Client: The target is a dCMP deaminase family protein.

Target sequence: MSEKWDRRFLALAEHIAQWSKDPSTKTGAVIVDHNNRVVSVGYNGFPRGVEDTVERLENREVKYKIIVHCERNALLFAHASVEGCRLYTWPFMSCATCAAMVIQAGITEVVAPFSDNPRWIADFDLAKKLFFEARVRVRLLS

Starting nanobody, numbered sequentially along the chain: DVQLQESGGGLVQAGGSLRLSCAASGSVSDFLPMGWWRQAPGKEREFVARIFNNGVIKLADSVKGRFTISIDSAENTLALQMNRLKPEDTAVYYCFANGLLTYWGQGTQVTVSS

Structure prediction before any mutation:
Amino acid sequence: MSEKWDRRFLALAEHIAQWSKDPSTKTGAVIVDHNNRVVSVGYNGFPRGVEDTVERLENREVKYKIIVHCERNALLFAHASVEGCRLYTWPFMSCATCAAMVIQAGITEVVAPFSDNPRWIADFDLAKKLFFEARVRVRLLS
Amino acid sequence: DVQLQESGGGLVQAGGSLRLSCAASGSVSDFLPMGWWRQAPGKEREFVARIFNNGVIKLADSVKGRFTISIDSAENTLALQMNRLKPEDTAVYYCFANGLLTYWGQGTQVTVSS
């Protein structure tokens, strides 16, 4: 896989992330097949039809319970099987819960910018362990 | 398990220099990206520097032009050269390494006096 294509799809994921209304963390996901065709995209947000009120978005307790992560949206909105596809995420890799779902969907490779954020490092380490056990290739780019 | 050992911390006057080293229990080339974070009293950990296996280096804006990160292949260590130190650089400096999991050292104290 060429670094040129990785940079293109990470840039697309970053663009998709900007559609998120989350005031603190905006995330984006792009799923691509082996021919570099985009199968699906997603950003973190409330479910379709649920109001994006400022009260909900600024209430961390409520937001955390109802927001759908970018990976989950990308998987749920795919109109074709994602078996054997690659997943690009921005600005960091999947959490462990999303990693479990990514594995079950049949994704075989995940690509994201490297992040060593101490707040999330334990969750990212668990996600990496899950991916390793499931033989999902993890590529964290500079 | 990867074990990381920091050394080189201490007390230094403002304007001085220190060189931190981080030794790994295996080859440092196997644990890239590696780098440094620091934590001052009462503050959250702050990114300092990171080096990737492809040679890319990332530095925090607050240390650009003053700090240099490198791999010493002969000594099998990660190094942080800290020049023109300021009191605000006072912190515990942690080495990190990226293998299957993320590994952290125990930290080394750097104190910069005026």

Consultant: All structures and binding outcomes here are computer predictions, not measurements.

Client: Say whether changing the nanobody's phenylalanine 52 to valine and leucine 101 to phenylalanine raises binding.

Consultant: It doesn't; predicted binding falls. Phe52, in CDR2, originally rests against the target's Phe114 and Ser142, while Leu101, in CDR3, lies along the target's helix at Asp125 and Lys129. The new design has no reliable placement on the target. Valine may leave a gap, or phenylalanine may crowd the helix, but the effects can't be separated. The starting nanobody remains our reference.

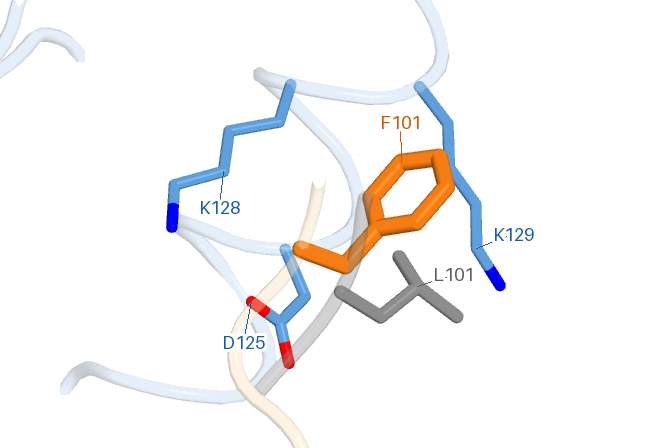
Leucine 101 to phenylalanine, with the old side chain gray, the new one orange and the target's Asp125, Lys128 and Lys129 blue. Dashes in these pictures mark polar contacts in a single prediction; a bond that most other predictions lack is treated as absent in the text.

Client: Is leucine 32 to asparagine, with glycine 99 to serine, something I'd regret ordering?

Consultant: No, predicted binding improves. Position 32, in CDR1, has no consistent target contact before or after. Position 99, in CDR3, goes from none to just grazing the target's Lys128. That explains little, though serine might steady the loop, being less flexible than glycine. Both changes go into the new reference.

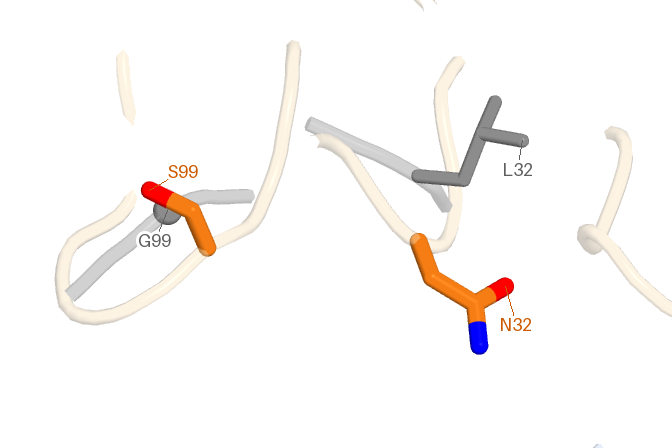
Glycine 99 to serine and leucine 32 to asparagine, with no target residue near enough to draw.

Client: What verdict would you give valine 56 to serine, asparagine 98 to aspartate and leucine 100 to isoleucine together?

Consultant: Favourable; computed binding goes up. In CDR3, Asn98 touches the target's Phe114 and hydrogen-bonds to its Lys128. Asp98 gives up the Phe114 contact but forms a salt bridge with that positively charged lysine. Ile100 keeps leucine's hydrophobic contact with the target's Phe132, though a backbone hydrogen bond to Lys128 goes. In CDR2, Ser56 only brushes the target's Ser142, where valine sat snugly.

The nanobody's framework shifts too: Trp37 and Arg45 reach the target's Ile121, and Glu44 replaces Arg45 against its Pro118. The target's Asp116 loses its hydrogen bond with Trp37 and its salt bridge with CDR2's Arg50. The new charge pair is a plausible source of the gain, but this design doesn't isolate it. All three changes carry forward.

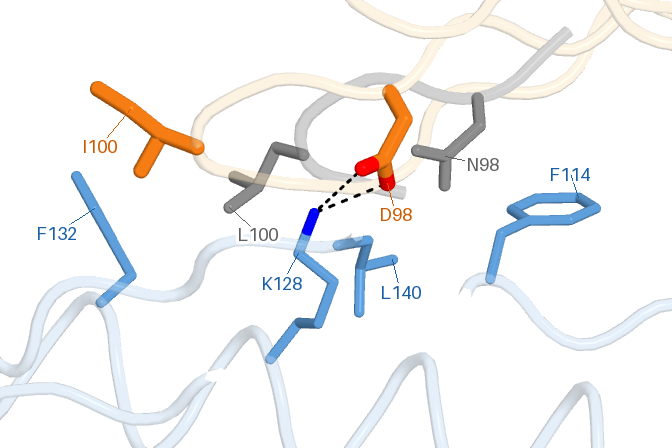
Asparagine 98 to aspartate and leucine 100 to isoleucine, with the target's Phe114, Lys128, Phe132 and Leu140.

Client: Could arginine 50 to tyrosine weaken the interaction?

Consultant: Yes, it is predicted to weaken it greatly. Either side chain at this CDR2 position leans on the target's Phe114. With tyrosine, Asp98 also touches that ring, but the nanobody's Phe47 loses it, and Phe52 parts from the target's Leu140. I infer that a rigid ring disturbs neighbours that flexible arginine accommodates. Losing a positive charge near the target's Asp116 may also matter. We keep Arg50.

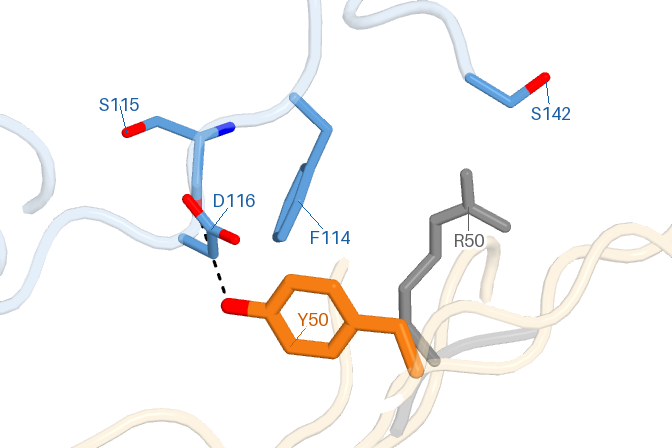
Arginine 50 to tyrosine, with the target's Phe114, Ser115, Asp116 and Ser142.

Client: Do asparagine 54 to tyrosine and aspartate 98 to tryptophan do anything to binding?

Consultant: Yes, they sharply weaken predicted binding. In the reference, CDR2's Asn54 skims the target's Ser142 and Asp98 pairs with its Lys128. With both aromatics, no dependable complex emerges. Tryptophan is bulky and can't form that salt bridge, making it a reasonable suspect, but tyrosine could contribute. Neither is kept.

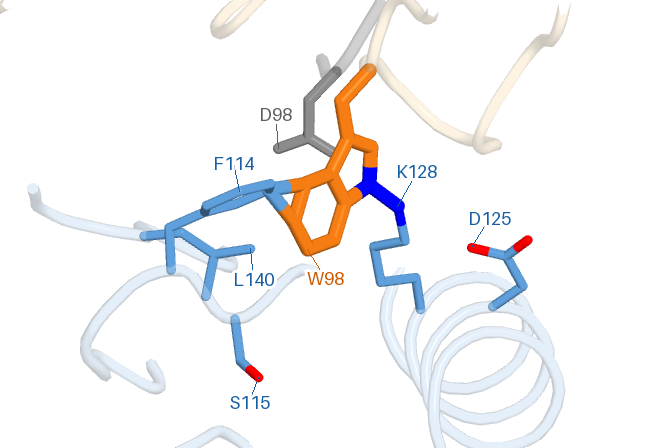
Aspartate 98 to tryptophan, with the target's Phe114, Ser115, Asp125, Lys128 and Leu140.

Client: Say whether aspartate 30 to glutamate raises binding.

Consultant: It doesn't; predicted binding is about flat. This CDR1 position makes no lasting contact with the target in either form, so a slightly longer side chain with the same charge presumably has little to affect. The reference keeps Asp30.

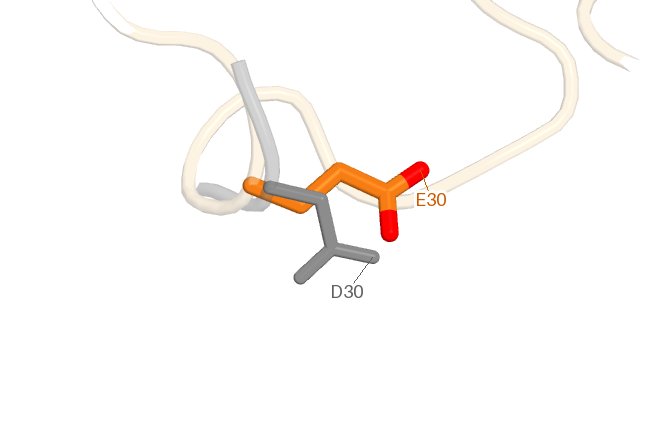
Aspartate 30 to glutamate, with no target residue within drawing range.

Client: Would I regret ordering proline 33 to alanine?

Consultant: No, it is expected to improve binding. Pro33, in CDR1, sits against the target's Phe114. Alanine gives up that contact, and the nanobody's Phe47 loses its own with the same ring. In exchange, neighbouring Asn32 hydrogen-bonds to the backbone of the target's Leu140, in a strand, and CDR3's Thr102 hydrogen-bonds to the target's Lys128. Proline restricts the backbone, so removing it may let the loop settle where Asn32 can reach. The reference now carries Ala33.

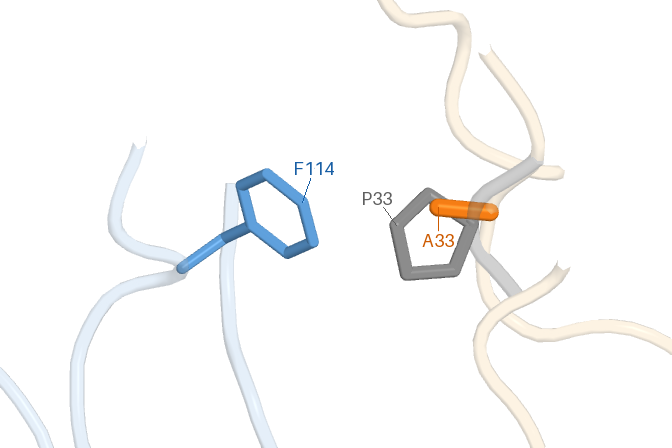
Proline 33 to alanine, with the target's Phe114.

Client: What's your verdict on aspartate 98 to phenylalanine?

Consultant: Unfavourable; predicted binding drops steeply. Phenylalanine cannot make aspartate's salt bridge to the target's Lys128, and the nanobody no longer finds a convincing position. This change comes alone, so it points to position 98 itself. A greasy ring seems a poor substitute for a small polar partner to the lysine. Asp98 stays.

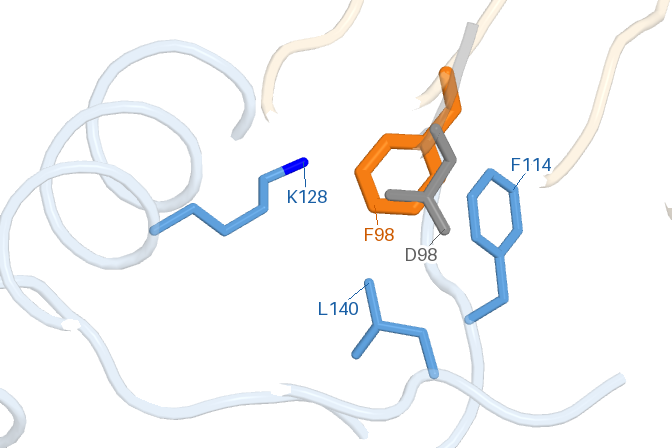
Aspartate 98 to phenylalanine, with the target's Phe114, Lys128 and Leu140.

Client: Could phenylalanine 96 to tyrosine weaken the interaction?

Consultant: Yes, modelled binding is weaker. Either ring at this CDR3 position meets the target's Phe114. With tyrosine, however, the nanobody's Arg45 loses the target's Ile121, and Phe52 loses its Leu140. The added hydroxyl gains no hydrogen bond to the target, and may need enough room to nudge the nanobody out of place. We keep Phe96.

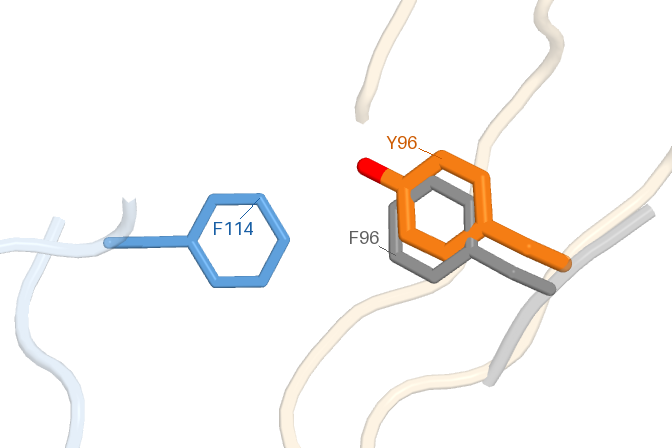
Phenylalanine 96 to tyrosine, with the target's Phe114.

Client: Does aspartate 98 to histidine do anything to binding at all?

Consultant: Yes, it weakens it severely in the prediction. The negative charge that pairs with the target's Lys128 is gone, and the bound arrangement becomes uncertain. Histidine is polar, so polarity alone doesn't seem enough. Since neutral asparagine could hydrogen-bond to the lysine in the starting design, ring bulk probably matters as well as charge. The reference is unchanged.

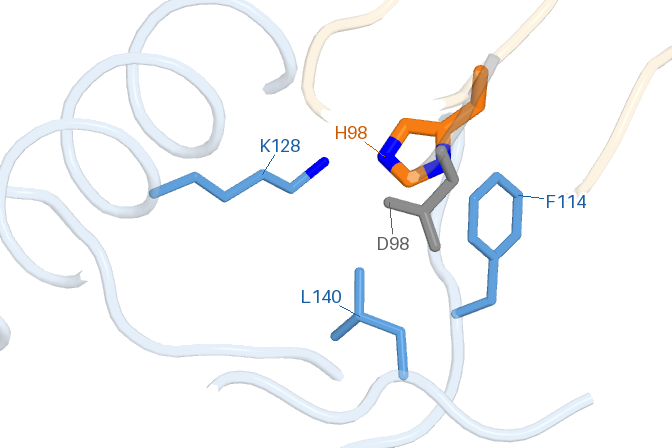
Aspartate 98 to histidine, with the target's Phe114, Lys128 and Leu140.

Client: Say whether asparagine 32 to tyrosine, isoleucine 100 to leucine and leucine 101 to isoleucine together raise binding.

Consultant: They don't; computed binding is far lower. In the reference, Asn32 bonds to the backbone of the target's Leu140 and Ile100 touches its Phe132. Leu101 lies against the target's Lys129 and Phe132, with a backbone hydrogen bond to Lys128. The new design has no trustworthy placement to compare. Leucine already served at position 100, so I suspect tyrosine's bulk or isoleucine's branching near the backbone at 101, without being able to assign blame. None is kept.

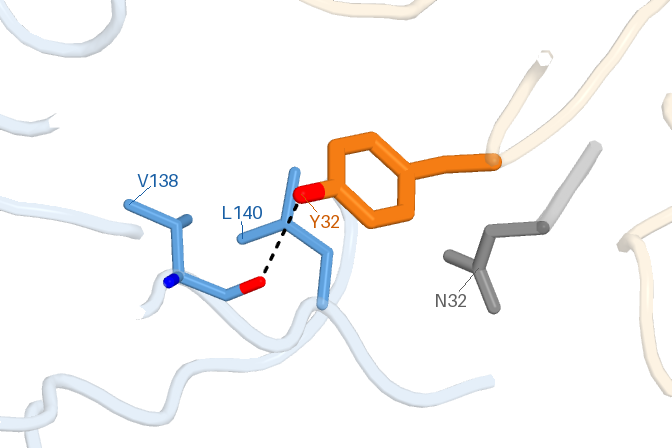
Asparagine 32 to tyrosine, with the target's Val138 and Leu140.

Client: Is serine 99 to alanine something I'd regret ordering?

Consultant: Not really; predicted binding is essentially unchanged. This CDR3 residue now hydrogen-bonds to the target's Lys128 through its backbone, and alanine does the same. The serine hydroxyl therefore looks dispensable. With nothing gained, the reference retains Ser99.

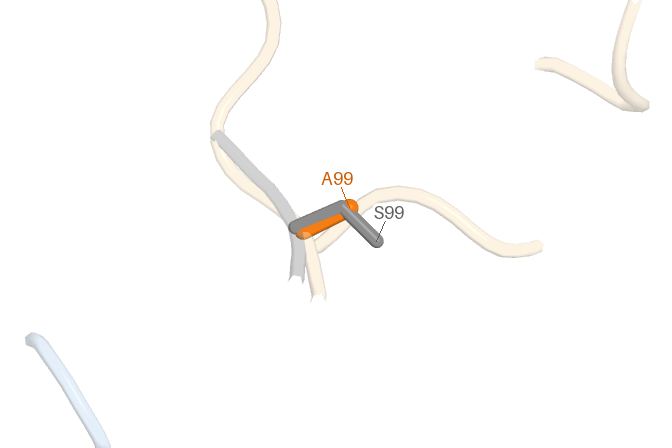
Serine 99 to alanine, with no target residue close enough to show.

Client: How would you judge phenylalanine 52 to lysine with lysine 58 to arginine?

Consultant: Unfavourably; expected binding goes down a long way. Both are in CDR2. Phe52 nestles among the target's Phe114, Leu140, Leu141 and Ser142, while Lys58 forms a salt bridge with its Asp116. After the changes, the complex can't be modelled with confidence. Arginine preserves the charge at 58, whereas lysine at 52 replaces a ring with a charge in a largely hydrophobic patch. That seems the likelier cause, though neither change appears alone. Both are dropped.

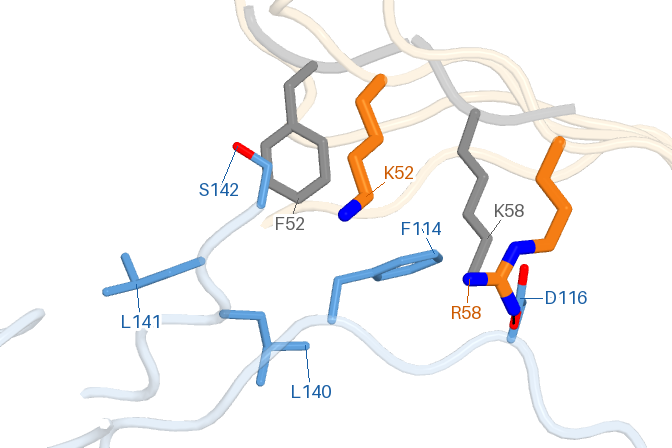
Phenylalanine 52 to lysine and lysine 58 to arginine, with the target's Phe114, Asp116, Leu140, Leu141 and Ser142.

Client: Could asparagine 54 to aspartate weaken the interaction?

Consultant: Unlikely; it is predicted to stay similar. These similarly sized side chains both just graze the target's Ser142 from CDR2. The added charge finds no partner and appears to cost little at this edge of the interface. Asn54 stays.

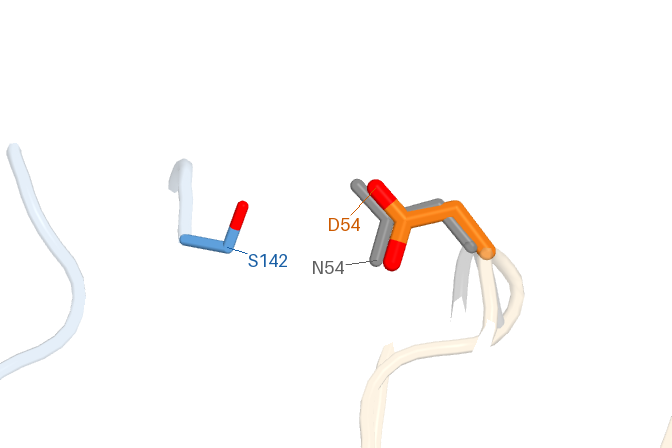
Asparagine 54 to aspartate, with the target's Ser142.

Client: Do leucine 101 to tryptophan and threonine 102 to leucine do anything to binding?

Consultant: Yes, they greatly weaken modelled binding. Both face the target's helix from CDR3. Trp101 keeps the contact with its Lys129 but loses Phe132 and the backbone hydrogen bond to Lys128. Thr102 lies against the target's Asp125 and also hydrogen-bonds to Lys128. Leu102 loses that bond, instead touching the target's Ile121 and bonding to Asp125 through its backbone.

Elsewhere, the nanobody's Arg50 regains its salt bridge to the target's Asp116, but Trp37, Arg45 and Phe52 lose the target's Asn117, Ile121 and Leu140, respectively. The larger pair probably shifts CDR3 away from Lys128, though I can't divide the effect between them. Neither carries forward.

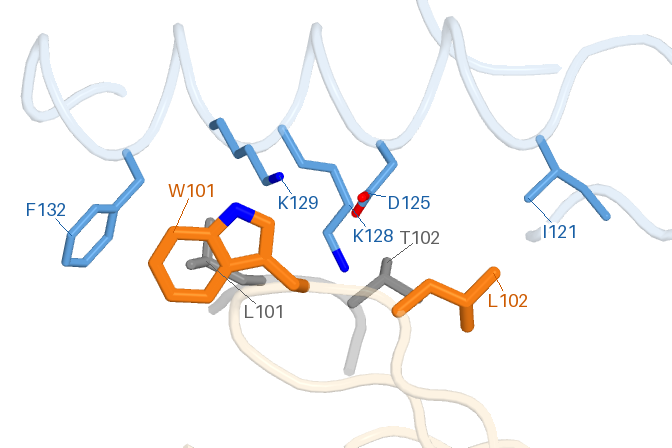
Leucine 101 to tryptophan and threonine 102 to leucine, with the target's Ile121, Asp125, Lys128, Lys129 and Phe132.

Client: Which design is best overall?

Consultant: The reference established by proline 33 to alanine, which also carries Asn32, Ser56, Asp98, Ser99 and Ile100. Its predicted binding is far better than the starting nanobody's, with moderate confidence in the interface.

Final sequence: DVQLQESGGGLVQAGGSLRLSCAASGSVSDFNAMGWWRQAPGKEREFVARIFNNGSIKLADSVKGRFTISIDSAENTLALQMNRLKPEDTAVYYCFADSILTYWGQGTQVTVSS

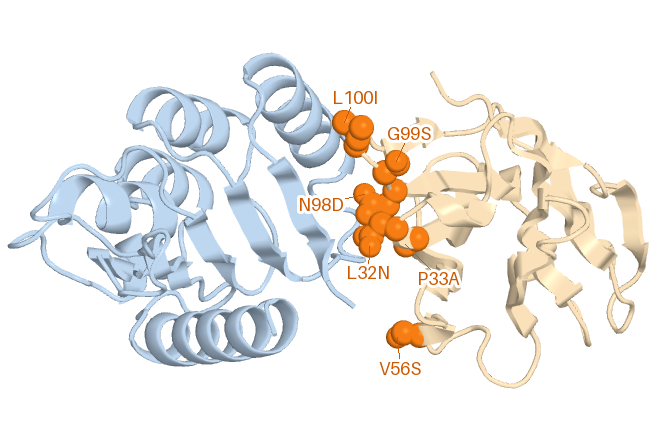
The final complex, with the target pale blue, the nanobody pale orange and side chains that differ from the start as orange spheres.

Client: So what does this target want from a binder?

Consultant: The predictions favour polar partners for the target's Lys128: a small acidic side chain at nanobody position 98, backbone hydrogen bonds from 99 and 101, and a threonine at 102. Along the same helix, medium-sized hydrophobic residues at 100 and 101 cover the target's Phe132, while framework Trp37 and Trp104 meet its Ile121.

Around the target's Phe114, they favour phenylalanines at nanobody positions 52 and 96 and arginine at 50. Lys58 supplies a positive partner for the target's Asp116, and alanine rather than proline at 33 seems to let Asn32 reach the backbone of its Leu140. Positions 30, 54 and 99 tolerate conservative changes without predicted gain.

The clearest things to avoid are rings at 98 and tyrosine at 50 or 96. Replacing Phe52 or enlarging 101 and 102 also looks risky, though that evidence comes only from combined changes.